The target was a PqqD family protein from Nitrospirota.

Target sequence: MPEFPLTGSSSDPEQAIDPTRLDRTVLCTSSDVQGTTMDGETVLLDLRTGRYYTLNRLGSVIWEHCAGQSTIADIHTAICERFEVAPERALDDLVMVVNELLQEGLLEQERR

Starting minibinder sequence: QPPPLSYEDEMRRGAVRRYPLDPFVRDRGLEEEFYRELRKVNKIKSRKEQQAASQALLEKFAPHFHSYAREIEAAEAAAQ

Backbone model:
Amino acid sequence: MPEFPLTGSSSDPEQAIDPTRLDRTVLCTSSDVQGTTMDGETVLLDLRTGRYYTLNRLGSVIWEHCAGQSTIADIHTAICERFEVAPERALDDLVMVVNELLQEGLLEQERR
Amino acid sequence: QPPPLSYEDEMRRGAVRRYPLDPFVRDRGLEEEFYRELRKVNKIKSRKEQQAASQALLEKFAPHFHSYAREIEAAEAAAQ
Repeated sequence: MPEFPLTGSSSDPEQAIDPTRLDRTVLCTSSDVQGTTMDGETVLLDLRTGRYYTLNRLGSVIWEHCAGQSTIADIHTAICERFEVAPERALDDLVMVVNELLQEGLLEQERR
Repeated sequence: QPPPLSYEDEMRRGAVRRYPLDPFVRDRGLEEEFYRELRKVNKIKSRKEQQAASQALLEKFAPHFHSYAREIEAAEAAAQ
């Protein structure tokens, strides 16, 4: 009998972003994660695991907006204001980065 | 207001990085101090007090974490 790999390429402790609802999807930072910004880059500490992360300048712009009431569409606008990038590419990358942050438990989706 | 950022460079560096490398490799006394303090923070029952204590712990160690991350990134760039 053929073997079926049981892996998705990533674990899903949080539901991945729904690309049809970007204009109403709001994210918040996990209450167990603290962050501080130095020179436009961010260091995060996850109190649950003792792990730390760094966010570069792009990741820091994303993180900065996740503590507020900004939708993913609002964050996309902020990225296009701060970076020289095609809007379609910025959106695809934003969704990818947000999904990485959700997978690590650093972000959570606010109300579905 | 900072100048426009180089998007391609930021995507190449990785927007989020988890460091599996050991930032305490040069100072195990610092590691003991960090994890001892983290355990104290995690025992604080008041959420508000815990958040203040966790922020203070991060502020104390963030320069070390940031400096180490910069060192690793420079070494990776030099190896390319």

All structures and effects on binding here were computed rather than measured, so they are best read as plausible estimates.

The first trial made Glu8Arg, Leu58Glu and Glu59Arg in the binder. In silico, affinity declined relative to the reference, meaning the best design so far, here the starting one. Arg8 lost the salt bridge that glutamate had made with target Arg89. Glu58 hydrogen-bonded to target Thr36, but put a charge where leucine had lain against target Gln34, Gly35 and Thr36. Either change could have been costly, whereas position 59 made little contact in either form.

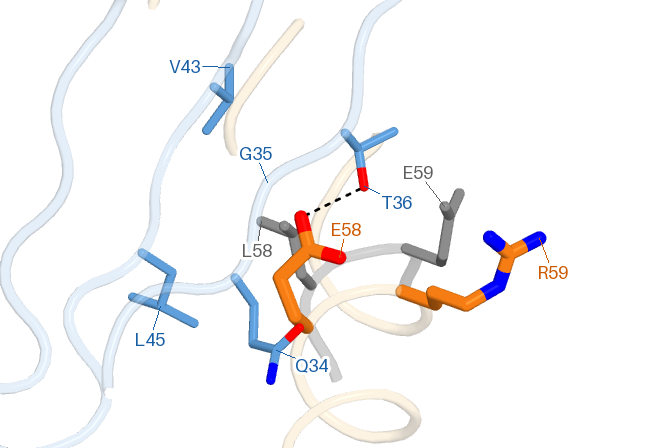
Leu58Glu and Glu59Arg near target Gln34, Gly35 and Thr36, with old side chains in gray, new ones in orange and target residues in blue. Throughout, dashed lines are the polar contacts of just the one model drawn; some don't hold up in repeat predictions, and the text doesn't count them.

With Leu21Ile, the binder was predicted to hold the target more firmly. Leucine, in the second helix, had only grazed target Tyr52. Isoleucine settled against target Leu45, Gly50, Arg51 and Tyr52 and made a backbone hydrogen bond with Gly50. The two side chains are isomers, so the gain probably came from shape, with isoleucine branching closer to the backbone. This variant became the reference.

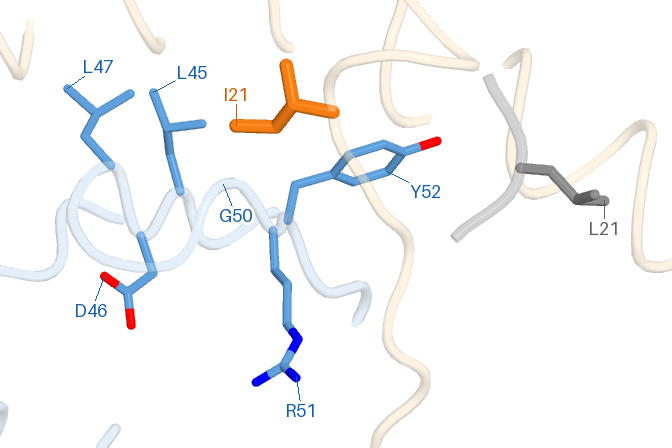
Leu21Ile among target Leu45, Gly50, Arg51 and Tyr52, with the old binder laid onto the new pose.

Ile21Gln, Phe24Leu and Gln55His together probably impaired binding, according to the prediction. Polar Gln21 kept none of isoleucine's contacts, Leu24 only brushed the target Tyr52 ring on which phenylalanine had rested, and His55 lost a hydrogen bond to the backbone of target Gly35. Each mutation removed something, so the blame could not be divided. None was kept.

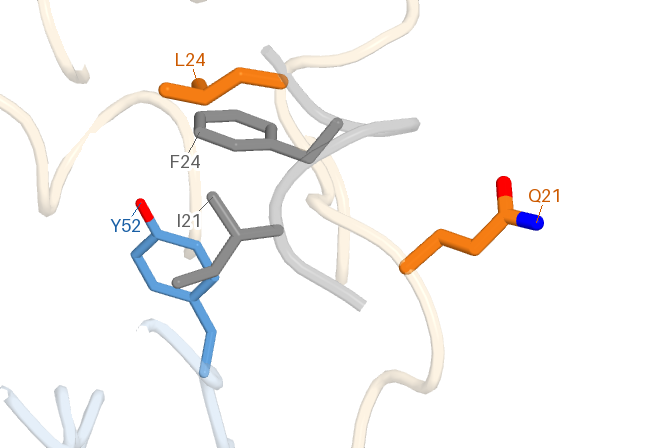
Ile21Gln and Phe24Leu near target Tyr52, with the old binder laid onto the new pose.

The next trial brought Val16Leu, Ile21Tyr and Tyr68Phe. They hurt predicted binding, and the reference stood. On the binder's strand, Leu16 retained valine's contacts and also reached target Tyr53 and Leu106, while position 68 stayed peripheral. Tyr21, however, had no lasting hold on the target, and binder Tyr19 lost its backbone hydrogen bond with target Tyr52. The ring at 21 may have been too bulky for the site isoleucine had filled.

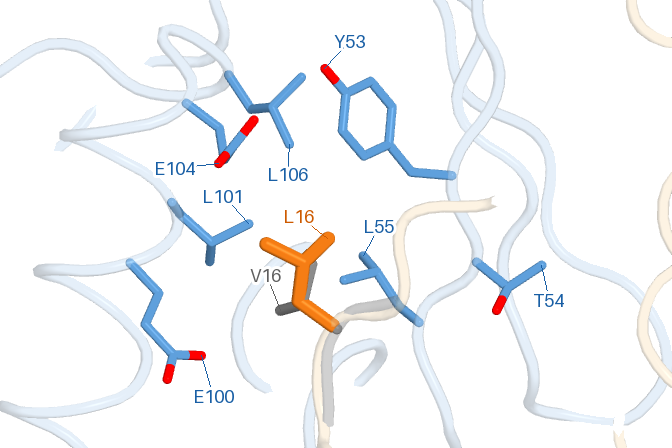
Val16Leu beside target Tyr53, Leu55, Glu100, Leu101 and Leu106.

Computed binding strength for the Tyr7Asn, Glu10Lys and Glu59Asn variant seemed level with the reference, which was retained. Asn7 gave up tyrosine's contacts with target Leu58, Phe83, Val85, Arg89 and Asp93, Lys10 left target Asn56 and Arg57, and Asn59 eased away from target Thr36. Those losses may have been offset by relief of the repulsion between binder Glu10 and target Glu41, and by a new salt bridge from binder Arg12 to target Asp93.

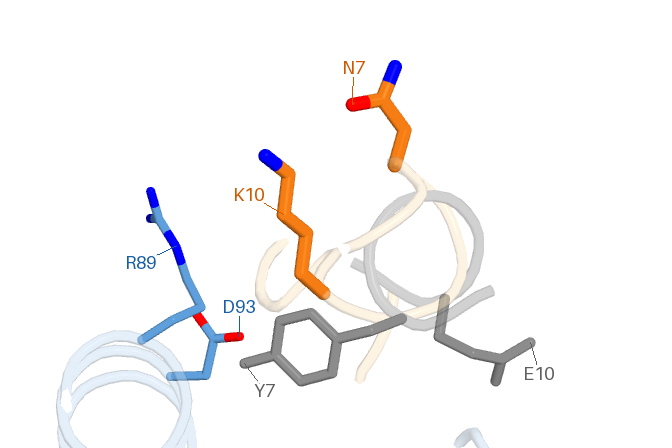
Tyr7Asn and Glu10Lys near target Arg89 and Asp93, with the old binder laid onto the new pose.

When Glu10Ile, Gln55Ser and Phe65Asp were introduced into the reference, modelled binding declined. Ile10 still lay against target Asn56 and Arg57, but without glutamate's side-chain hydrogen bonds or salt bridge. Ser55 no longer reached target Gly35, and Asp65 abandoned target Val43, Leu45 and Tyr52. A small charged group is a poor match for that hydrophobic patch, though the pose also shifted and no single cause was isolated. The set was dropped.

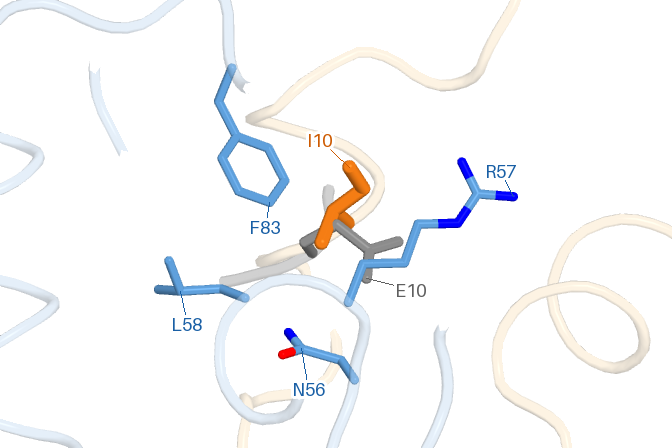
Glu10Ile beside target Asn56, Arg57, Leu58 and Phe83.

In silico, the affinity of the Met11His, Leu58Trp and Pro63Leu variant fell far below that of the reference, and it was set aside. His11 stayed against target Leu58 but lost target Asp93, and Leu63 scarcely met target Met38, where proline had sat. Trp58 exchanged target Thr36 for Val43 and Leu44. Binder Glu10 also loosened from target Asn56 and Arg57, suggesting a disturbed first helix, although the contacts did not clearly explain so large a drop.

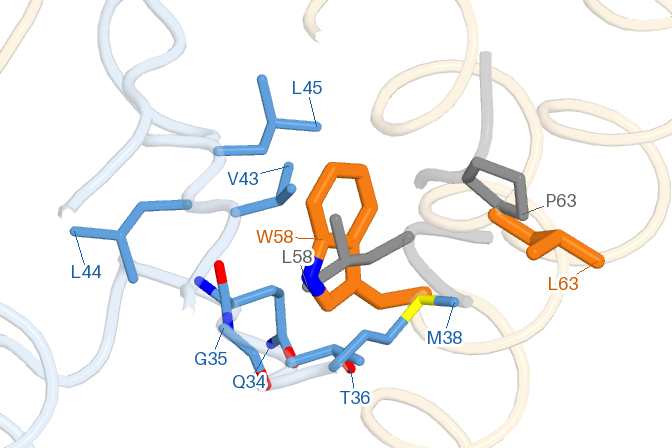
Leu58Trp and Pro63Leu near target Gln34, Thr36, Met38, Val43 and Leu45.

With Tyr19Asp, the binder was expected to hold the target about as firmly, and the reference was unchanged. This strand residue kept its backbone hydrogen bond and contact with target Tyr52, but no longer reached target Thr54. Binder Ile21 lost part of its seat, while binder Pro23, Phe34 and Asn42 picked up contacts that may have compensated. An aromatic ring at 19 thus appeared dispensable.

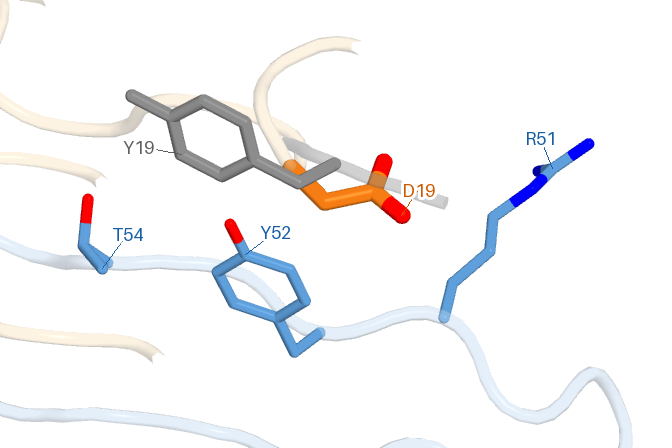
Tyr19Asp beside target Arg51, Tyr52 and Thr54.

Tyr19Val was predicted to impair binding and was discarded. Like aspartate, valine held on to target Tyr52 and let go of Thr54, so its own contacts did not explain the difference. This time, however, neighbouring binder Arg18 lost its salt bridge with target Glu104. One possible reading was that position 19 preferred a polar group, which tyrosine and aspartate both offered.

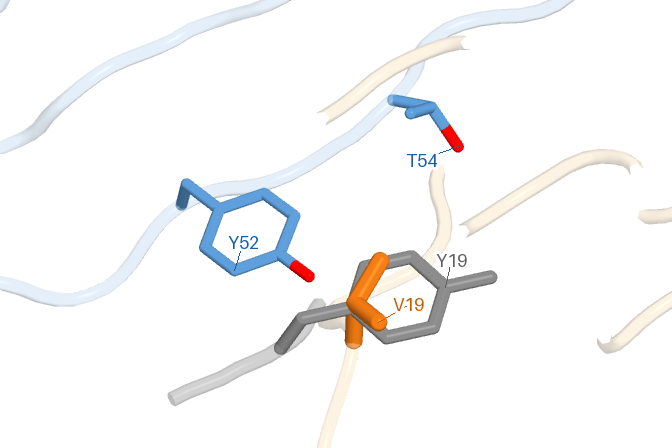
Tyr19Val beside target Tyr52 and Thr54.

Next came Leu5Gly, in the binder's N-terminal loop. It helped modelled binding and was carried forward. In the reference, leucine had only skimmed target Arg57, whereas glycine formed a hydrogen bond to it through the backbone. Glycine can adopt backbone angles that other residues resist, so removing an underused side chain may have let the loop turn toward a polar partner.

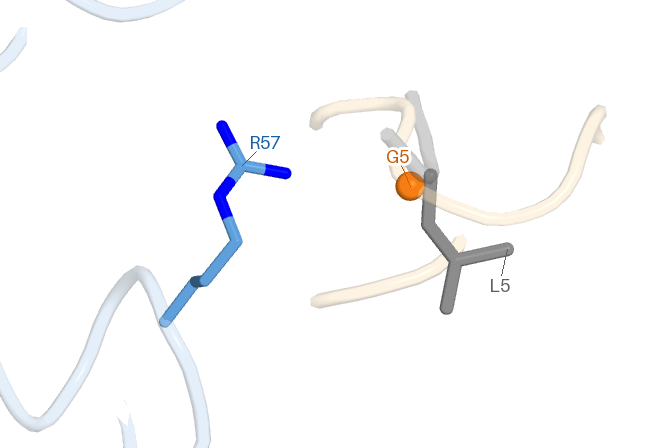
Leu5Gly beside target Arg57.

Predicted binding strength for Val16Leu alone seemed higher than for the reference. Valine had touched target Tyr53, Leu55 and Leu101. Leucine kept these and added target Glu100, while binder Arg18 settled against target Glu104. The extra carbon probably filled the largely hydrophobic space between the target's strand and helix more completely. The mutation joined the reference, suggesting that its companions in the earlier trial had masked a benefit.

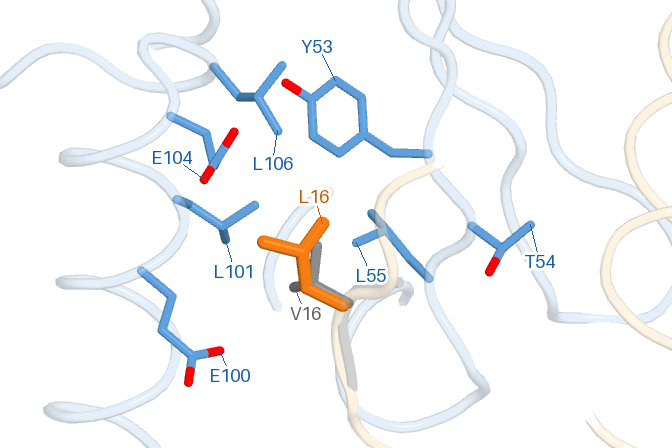
Val16Leu among target Tyr53, Leu55, Glu100, Leu101 and Glu104.

When Phe24Tyr was introduced, computed binding declined sharply. Phenylalanine, in the second helix, had leaned on target Tyr52, but tyrosine found no stable contact. Nearby binder Ile21 also lost target Leu45 and its backbone hydrogen bond with target Gly50. The added hydroxyl may have lacked room or a hydrogen-bonding partner, dislodging this whole stretch. Phenylalanine stayed.

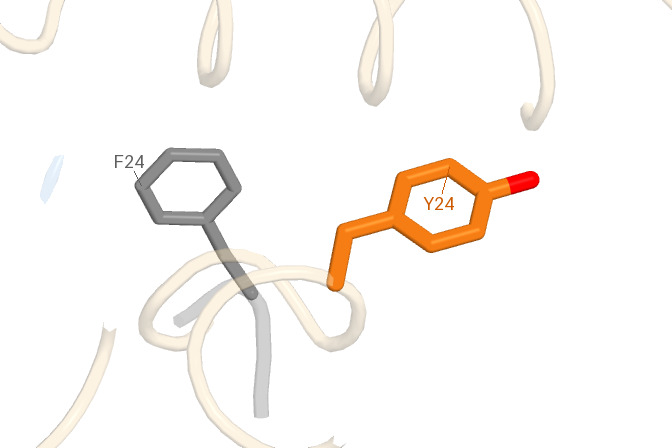
Phe24Tyr, with the old binder laid onto the new pose and no target residue near enough to be drawn.

Tyr19Phe greatly impaired binding in the prediction and was not kept. Phenylalanine preserved the backbone hydrogen bond with target Tyr52 and the packing against Tyr52 and Thr54, and only the contact between binder Arg18 and target Glu104 was reduced. That hardly accounted for the size of the effect. It did fit the inferred preference for polarity at 19, where aspartate had been tolerated and valine had not.

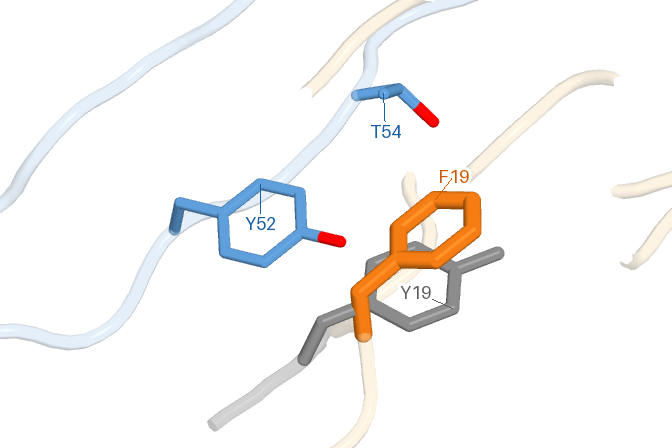
Tyr19Phe beside target Tyr52 and Thr54.

With Gln51Arg, Pro63Ile and Phe65Met, all in the fourth helix, the binder was predicted to hold the target more firmly, and all three entered the reference. Arg51 kept glutamine's hydrogen bond to the backbone of target Ser31, Ile63 drew back from target Met38, and Met65 retained target Val43 and Tyr52 but lost Leu45. These contacts offered no clear reason for the gain. Replacing proline might have steadied the helix, or flexible methionine might have fitted more comfortably, but neither was tested alone.

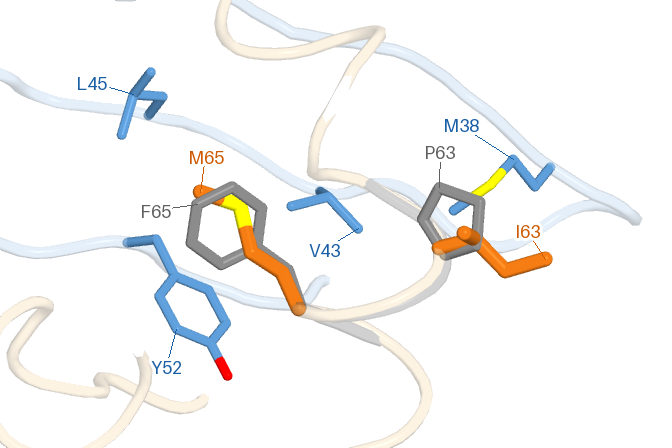
Phe65Met and Pro63Ile near target Met38, Val43, Leu45 and Tyr52.

In silico, the Arg47Thr variant's affinity was on par with the reference, which stayed in place. Threonine gave up the fourth helix's salt bridge to target Asp32, but binder Arg51, one turn along, formed one instead. That acidic residue seemed about equally well served by either arginine.

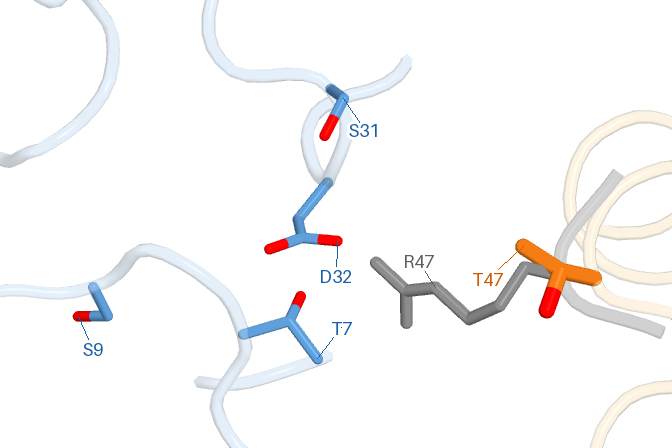
Arg47Thr near target Thr7, Ser9, Ser31 and Asp32.

Another trial combined Gly5Tyr, Glu8Thr and Ala62His. They hurt predicted binding badly and were rejected. Tyr5 lay against target Arg57 and Phe83 and made backbone hydrogen bonds with target Arg82 and Glu84. Thr8 grazed target Arg89, and His62 added target Val43 to alanine's contact with Met38. Meanwhile, binder Glu10 lost its packing and backbone hydrogen bond with target Asn56. The loop's new attachments may have pulled the first helix out of place, so that a busier interface fitted less well.

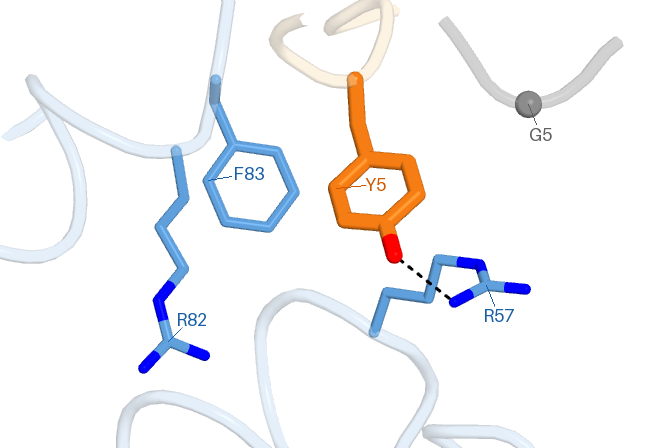
Gly5Tyr near target Arg57, Arg82 and Phe83, with the old binder laid onto the new pose.

The best design overall carried Leu5Gly, Val16Leu, Leu21Ile, Gln51Arg, Pro63Ile and Phe65Met. It was predicted to bind far better than the start, with a confidently modelled interface.

Final sequence: QPPPGSYEDEMRRGALRRYPIDPFVRDRGLEEEFYRELRKVNKIKSRKEQRAASQALLEKFAIHMHSYAREIEAAEAAAQ

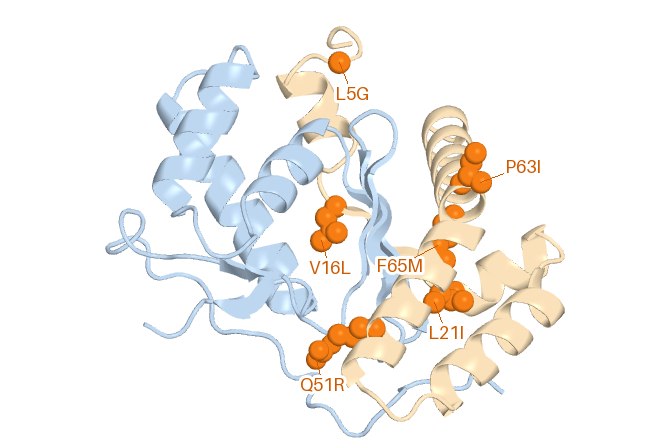
The whole final complex, with the target in pale blue, the binder in pale orange and side chains that differ from the start as orange spheres.

Taken together, the predictions favored a binder whose residues 15 to 19 paired backbone to backbone with target Tyr52 to Asn56, flanked by well-fitted hydrophobic side chains. The clearest preferences were leucine at 16 against target Tyr53, Leu55 and Leu101, isoleucine at 21 by target Leu45 and Gly50, and phenylalanine at 24 on target Tyr52. Binder position 19 fared best with tyrosine or aspartate, and position 5 with glycine.

Less firmly, since the evidence came from combined mutations, the predictions favored leucine at binder position 58 and methionine at 65 over the target strands around Val43. Binder Tyr7, Glu10 and Met11 covered the region around target Asn56, Leu58 and Asp93, though the first two could be replaced in one combination. Target Asp32 accepted an arginine from binder position 47 or 51. The changes to avoid were tyrosine at 24, valine or phenylalanine at 19 and, more tentatively, glutamine or tyrosine at 21, acidic residues at 58 or 65, and large rings at 5 or 58.